# Substitutions in a minibinder against ClpS

The surface covered by this binder was a patch of helices and loops on bacterial ClpS, the adapter protein of the ATP-dependent Clp protease. It offered methionines, a leucine, a valine, prolines and histidines, along with acidic side chains and a lysine. A 63-residue minibinder lay against it with two helices.

The ClpS sequence: MSAMNEQDPRHQEGVAVKERPETRKPPMYQVIMHNDDYTPMEFVVGVLQVVFNKSVPVAHEIMLSVHKGGRGMCGVFPHEVAVAKMNKVHKMARANQFPLRCSVEAT

The starting binder: QRFFPPNATRAELRALEDRTEERLQRALAALEAATDGGDRERLEREIRFLVRQYEAVWKRLRQ

Folding the sequences together gives this model.
Amino acid sequence: MSAMNEQDPRHQEGVAVKERPETRKPPMYQVIMHNDDYTPMEFVVGVLQVVFNKSVPVAHEIMLSVHKGGRGMCGVFPHEVAVAKMNKVHKMARANQFPLRCSVEAT
Amino acid sequence: QRFFPPNATRAELRALEDRTEERLQRALAALEAATDGGDRERLEREIRFLVRQYEAVWKRLRQ
Repeated sequence: MSAMNEQDPRHQEGVAVKERPETRKPPMYQVIMHNDDYTPMEFVVGVLQVVFNKSVPVAHEIMLSVHKGGRGMCGVFPHEVAVAKMNKVHKMARANQFPLRCSVEAT
Repeated sequence: QRFFPPNATRAELRALEDRTEERLQRALAALEAATDGGDRERLEREIRFLVRQYEAVWKRLRQ
């Protein structure tokens, strides 16, 4: 008996046999910040800088979008990261008694 | 801190809100273009003042 593998040339639909996994990038999610009437605008800017690494001008633009449009997009991340960033926002907000909320939405 | 007279009308407050937002947008654009550290610090102080004014006017309009 040879140590080499025996070849079997049989044809099978979908024999890719347990379908070879395709390499894919992970599904991406956006973190959405929601407006409220109680969280100070300066706090929102600070969160965008600390949690989402936004520059001062970009953080202010997002804050204005939240204020005027009711919601603003904070960034796009793999699901686990998006949830972690949302939880960090909530933790920071609640530590300061602010009701600020984010959500995670599929892109 | 005071940003407007206690007897400001709603029309005056809305006009101030609009002017404040315009100034804020200009200061943000200037900050994005600035390269000198002193200019950047001055603009950041101005931006902080304008945000506080914008928020104060908005809160008053909600009363």

All structures and effects here came from computation, and none from experiment. Each round modified the best design so far, which we will call the reference.

## Round 1: E21Y, L31K, E55A

On the binder's first helix, Glu21 formed a salt bridge with ClpS Lys68, and Leu31 rested on ClpS Val56 and Pro57. On the second, Glu55 lay against the target's Pro40 and Met41, hydrogen-bonding to the Met41 backbone.

Together, the substitutions were predicted to reduce affinity sharply. No reliable binding arrangement emerged. Removing two carboxylates while putting a charge on a nonpolar patch offered several possible causes.

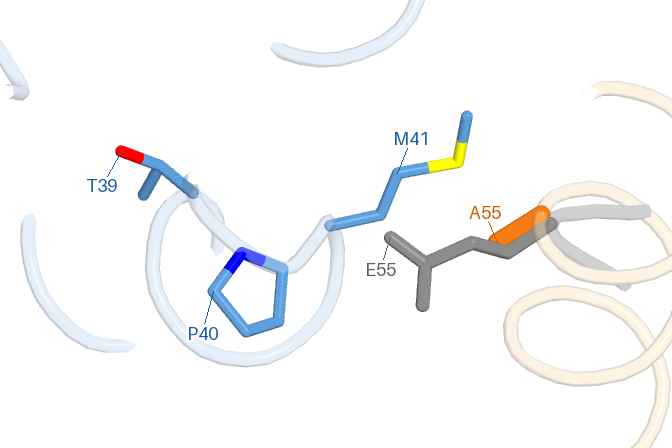
E55A laid onto the reference pose near ClpS Thr39, Pro40 and Met41, with the old side chain gray, the new one orange and target residues blue. Each close-up shows one of several predicted models, with close polar atoms joined by dashes; only those that persist from model to model count as bonds in the text.

## Round 2: L28K, W58Y

The binder's Leu28, in helix 1, leaned on ClpS His60, while Trp58, in helix 2, touched ClpS Asp37 and His67.

The prediction for this pair was strongly unfavorable, and the model could not place the binder with confidence. Burying a lysine may have been costly, though the smaller ring at 58 could not be judged separately.

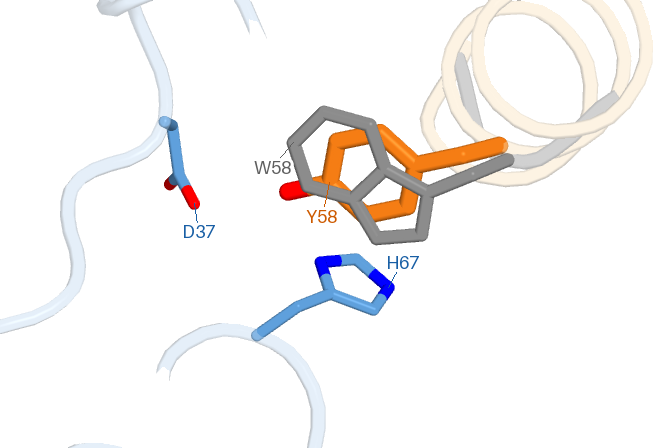
W58Y overlaid on the reference pose, beside ClpS Asp37 and His67.

## Round 3: R48K, E55K

Both sites were in the binder's second helix. Arg48 only grazed ClpS Glu42, whereas Glu55 held the Met41 backbone.

These substitutions were expected to lower affinity greatly, and left no dependable pose. I would suspect E55K first: lysine cannot accept a hydrogen bond as glutamate does, while R48K preserved its charge.

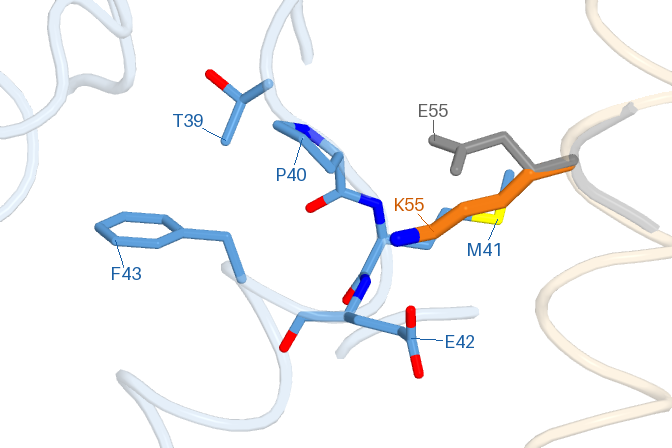
E55K superimposed on the reference pose, with ClpS Thr39 through Phe43.

## Round 4: E21D, L24Y, E55D

Here the binder's Glu21 and Glu55, partners of ClpS Lys68 and Met41, were each shortened by a carbon. Leu24, which sat on ClpS Leu64, became aromatic.

The modelled complex was likely looser than with the reference. Both aspartates kept their polar bonds, but Asp21 no longer lay against Lys68, nor Asp55 against Pro40. Tyr24 hydrogen-bonded to the target's His60 and touched Met63 and Leu64, while binder Val51 traded Met63 for His60. Lost packing may have outweighed the new contacts.

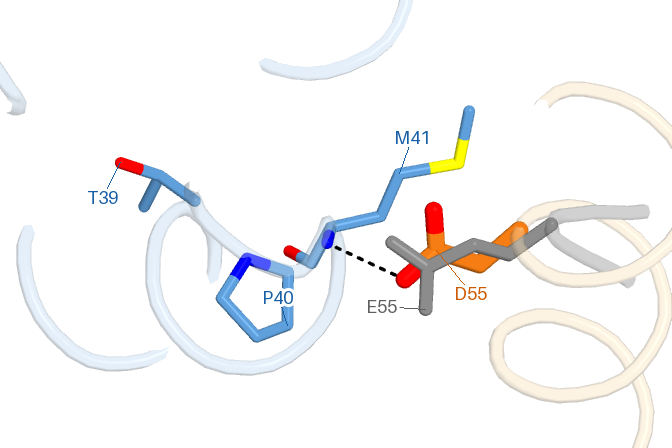
E55D beside ClpS Thr39, Pro40 and Met41.

## Round 5: L31F, E32H, Y54R

The binder's Leu31 covered ClpS Val56 and Pro57, and Glu32 brushed Pro57. Tyr54, in helix 2, lay among the target's Met41, Leu64 and His67.

This variant was predicted to associate far less readily than the reference, and its placement was uncertain. A charged arginine in the ring's largely nonpolar site was a plausible cause.

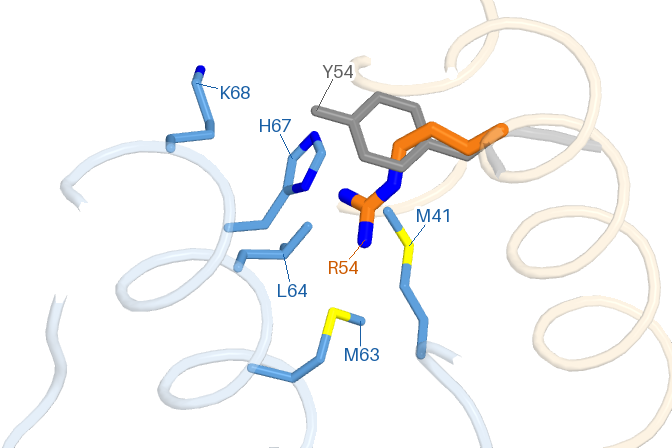
Y54R laid onto the reference pose among ClpS Met41, Met63, Leu64, His67 and Lys68.

## Round 6: R48A, R52Y

Two helix 2 arginines of the binder faced ClpS Glu42, Arg48 only marginally and Arg52 through packing and a salt bridge.

Honestly, in the prediction this mutant looked like a big step backward. No trustworthy complex formed, perhaps because Glu42 had lost both positive neighbors.

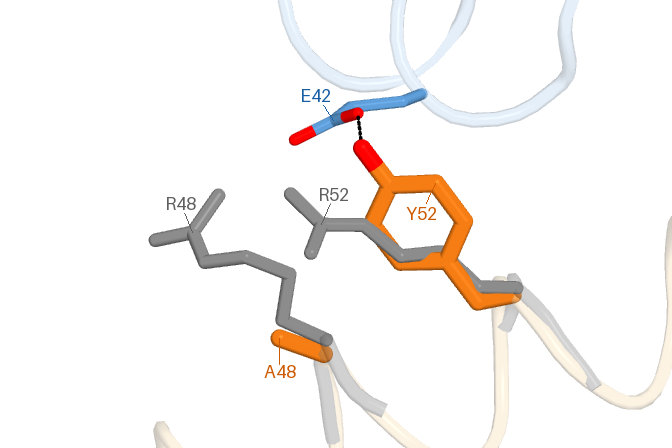
R52Y and R48A with ClpS Glu42.

## Round 7: E44L, F49Y, W58Y

All three sites lay in the binder's second helix. Glu44 skimmed ClpS Val56, Phe49 had no lasting target contact, and Trp58 met Asp37 and His67.

The combination was computed to enhance affinity, and it became the reference. Leu44 settled on Val56, a natural nonpolar match. Tyr58 stayed on His67 and hydrogen-bonded to Asp37. Tyr49 still had no steady partner, and binder Val51 lost ClpS Met63. Either new contact might explain the gain. Since W58Y was tolerated here, L28K became the likelier culprit in round 2.

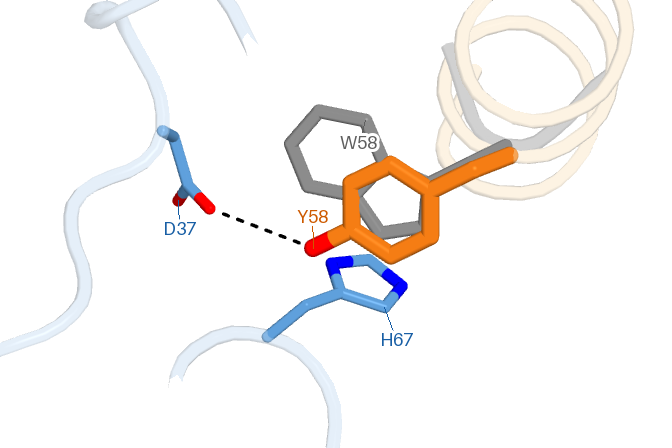
W58Y beside ClpS Asp37 and His67.

## Round 8: L28F, I47T, R62T

In the new reference, binder Leu28 touched ClpS Val56, Pro57 and His60. Ile47 met His60 from helix 2, and Arg62, near that helix's end, formed a salt bridge with ClpS Asp37.

For predicted binding, this set was highly unfavorable, with no convincing pose. Added bulk at 28, added polarity at 47 and the missing charge at 62 could each have contributed.

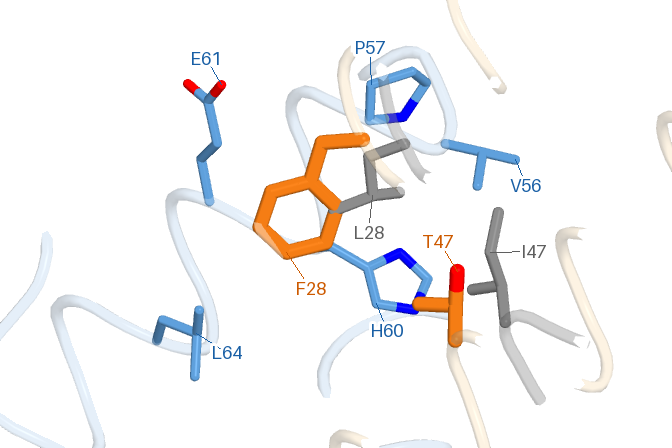
L28F and I47T near ClpS Val56, Pro57, His60, Glu61 and Leu64.

## Round 9: E21I, E32D, R62E

The binder's Glu21 and Arg62 made salt bridges to ClpS Lys68 and Asp37, respectively, and Glu32 rested on ClpS Pro57.

These substitutions were expected to lower affinity. Ile21 still touched Lys68 and Asp32 kept Pro57, but Glu62 made no steady contact, as one might expect of an acid near an acid. Binder Tyr54 gained a hydrogen bond to ClpS His67, apparently too little to offset the lost bridges.

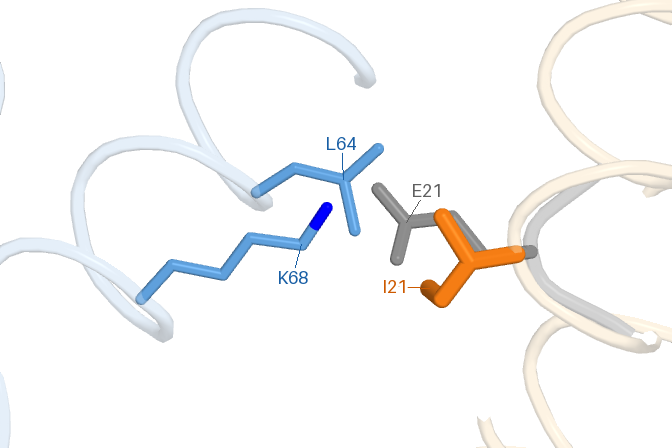
E21I with ClpS Leu64 and Lys68.

## Round 10: L44M, I47V, E55R

Along the binder's second helix, Leu44 touched ClpS Val56, Ile47 touched His60, and Glu55 bonded to the Met41 backbone.

The predicted complex was likely much looser than with the reference, and its geometry was unresolved. The first two substitutions were conservative, so suspicion fell on arginine, another poor substitute for a hydrogen-bond acceptor.

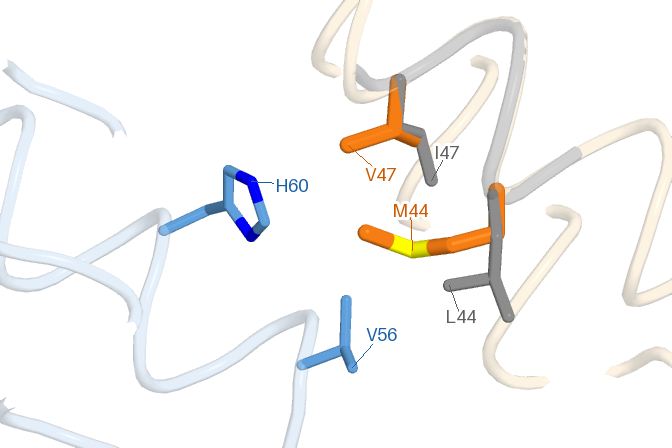
L44M and I47V overlaid on the reference pose, near ClpS Val56 and His60.

## Round 11: L28K, R48P

Binder Leu28 sat against ClpS Val56, Pro57 and His60, while Arg48 hardly reached ClpS Glu42.

The model had this variant associating much less readily, with no settled position on the target. Lysine again probably suited the leucine's site poorly, and proline may also have distorted helix 2.

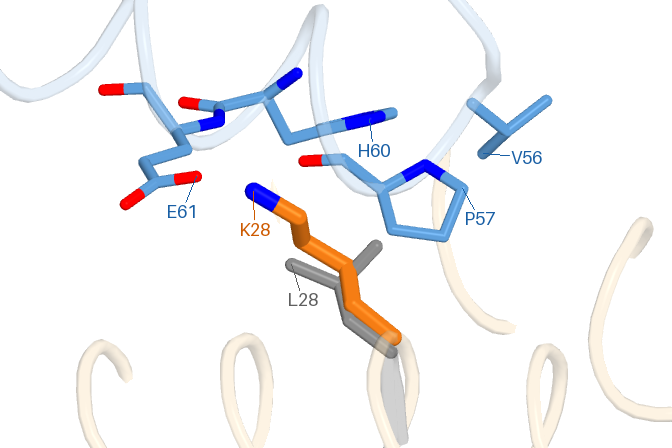
L28K superimposed on the reference pose, with ClpS Val56, Pro57, His60 and Glu61.

## Round 12: L24H, Y54V

The binder's Leu24 now only brushed ClpS His60 and Leu64, while Tyr54 spanned Met41, Leu64 and His67.

Frankly, the mutant looked like a major setback for predicted binding, and yielded no credible pose. Valine was probably too short to fill the ring's place, although His24 may have shared the blame.

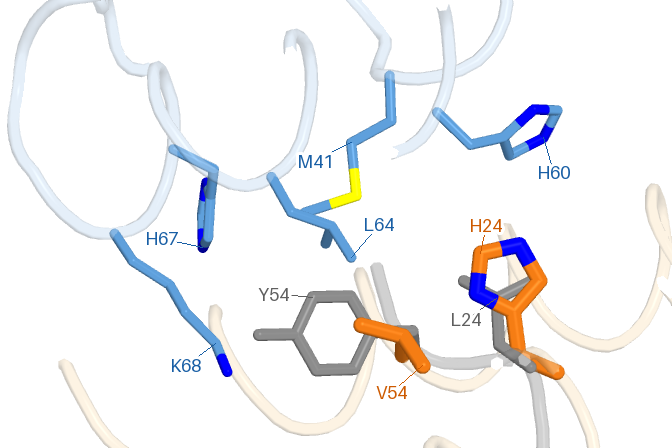
Y54V and L24H with ClpS Met41, His60, Leu64, His67 and Lys68.

## Round 13: E21F, E32A, E55N

Three binder glutamates were replaced: Glu21 at ClpS Lys68, Glu32 at Pro57, and Glu55 at Pro40 and Met41.

This was predicted to be a strongly affinity-reducing change, and the binder could not be reliably placed. Phenylalanine could form no salt bridge, and asparagine, shorter and neutral, may have held the Met41 backbone poorly.

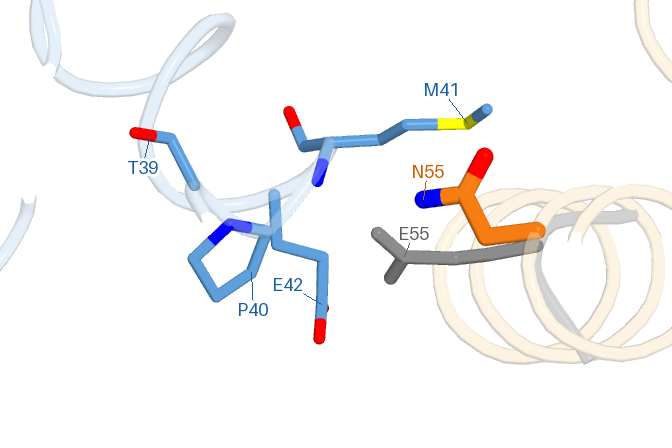
E55N laid onto the reference pose beside ClpS Thr39 through Glu42.

## Round 14: L28Y, Y54F

Binder Leu28, against ClpS Val56, Pro57 and His60, became a tyrosine. Tyr54, against Met41, Leu64 and His67, gave up its hydroxyl.

The computed effect was very unfavorable. Tyr28 kept the leucine's partners and hydrogen-bonded to His60, but the binder shifted. Phe54 lost His67, the Glu21 salt bridge to Lys68 broke, and binder Leu31 and Leu44 both left Val56. Despite some new contacts elsewhere, the larger ring at 28 may have pried the interface out of position.

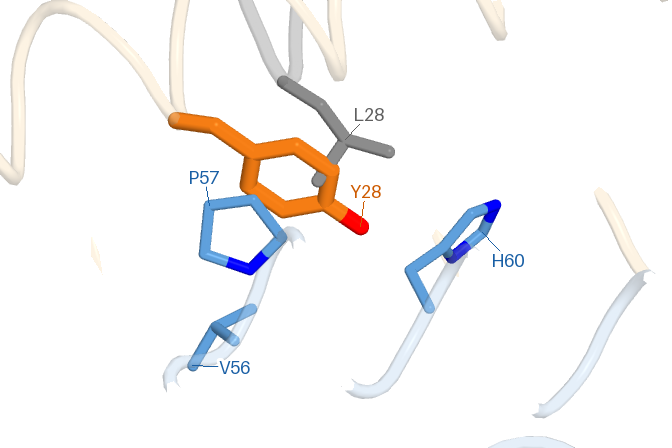
L28Y with ClpS Val56, Pro57 and His60.

## Round 15: E21S, Q25I, L31F

On the binder's first helix, Glu21 paired with ClpS Lys68, Gln25 grazed Leu64, and Leu31 rested on Val56.

The trio was expected to lower affinity substantially. Ser21 offered Lys68 a hydrogen bond in place of the salt bridge, and Ile25 remained marginal. Phe31 covered both Val56 and Pro57, and binder Tyr54 hydrogen-bonded to ClpS His67. Losing the charge at 21 may have mattered, but the contacts hardly explained so large a drop.

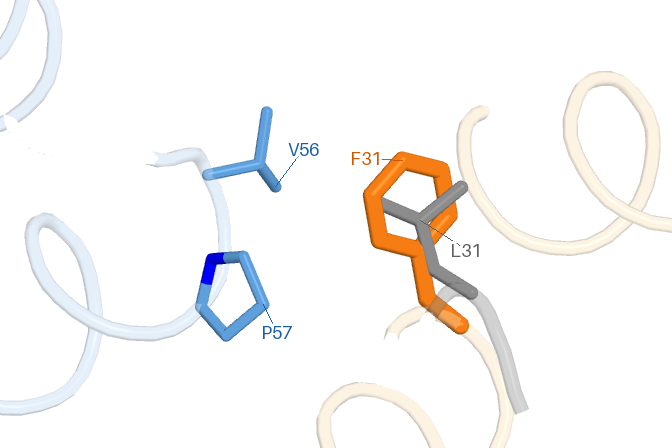
L31F beside ClpS Val56 and Pro57.

## Round 16: V51L, Y58R

In helix 2, binder Val51 touched ClpS Met41, while Tyr58 bonded to Asp37 and lay on His67.

The modelled complex was likely far looser than with the reference. Leu51 reached both Met41 and His60. Arg58 touched and hydrogen-bonded to His67 but, despite its charge, did not engage Asp37. Binder Arg52 also stopped packing against ClpS Glu42. Crowding at 51 or loss of the ring at 58 could have been responsible.

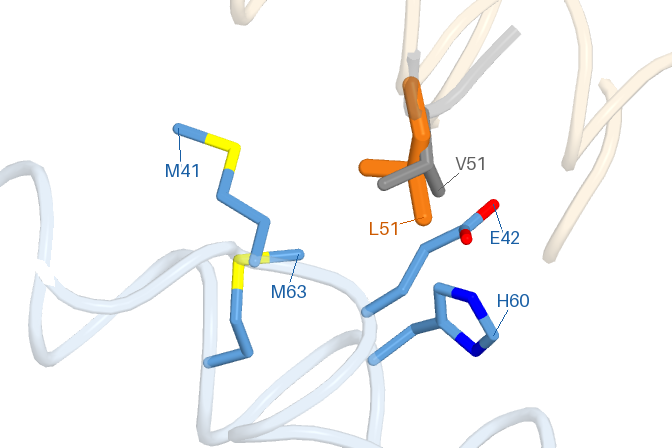
V51L among ClpS Met41, Glu42, His60 and Met63.

## Round 17: Q25R, L31Y

The binder's Gln25 had only a glancing contact with ClpS Leu64, and Leu31 sat on Val56.

This variant was predicted to associate more readily, and it replaced the reference. Arg25 formed a salt bridge with ClpS Glu61, though it also approached the like-charged Lys68. Tyr31 covered Val56 and Pro57. Binder Val51 regained Met63 and Tyr58 reached Met41, while Tyr54 lost His67. Phenylalanine at 31 had made the same contacts in round 15, so the new bridge was an attractive explanation, though it was never tested alone.

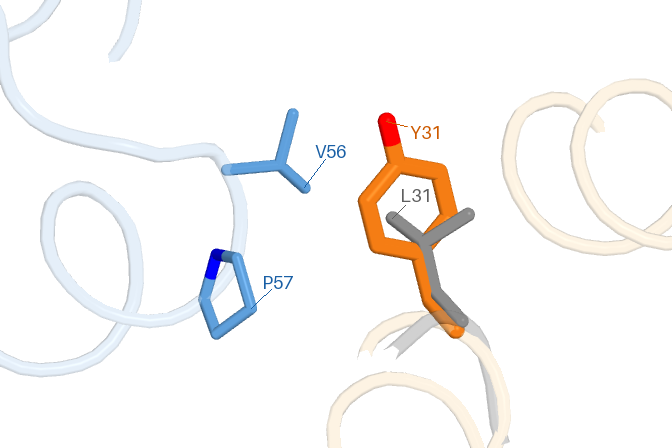
L31Y with ClpS Val56 and Pro57.

## The final design

The round 17 design was the best overall, carrying Q25R, L31Y, E44L, F49Y and W58Y. It had a confidently modelled interface and was predicted to bind far better than the start.

Its sequence: QRFFPPNATRAELRALEDRTEERLRRALAAYEAATDGGDRERLLREIRYLVRQYEAVYKRLRQ

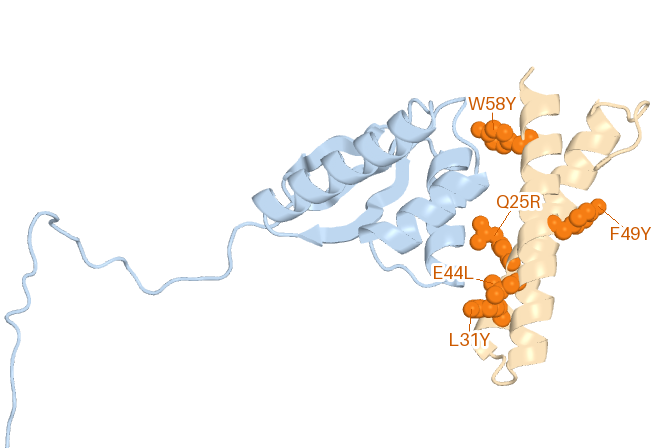
The final complex, with ClpS pale blue, the binder pale orange and the substituted side chains as orange spheres.

## What ClpS asked of a binder

Because substitutions always came in groups, these preferences remain inferences. On binder helix 1, the predictions favored glutamate at 21 for ClpS Lys68, arginine at 25 for Glu61, and leucines at 24 and 28 for Leu64 and His60. Binder Leu28, Tyr31 and Leu44 together covered the nonpolar patch at ClpS Val56 and Pro57.

On helix 2, they favored compact hydrophobic residues at 47 and 51, facing ClpS His60 and Met63, and arginine at 52 for Glu42. Tyrosine at 54 suited Met41 and Leu64, and glutamate at 55 suited the Met41 backbone. Tyrosine at 58 ended up against Met41 and His67, bonding to the His67 backbone rather than Asp37. Arginine at 62 seemed worth keeping, although its bridge to Asp37 was not among the final contacts.

The predictions argued against lysine or a ring at binder position 28, against removing the rings at 54 and 58, and against giving up salt bridges. Every variant that replaced Glu21 or Glu55 scored below its reference, even with aspartate, suggesting that this surface favored both the charge and the reach of those side chains.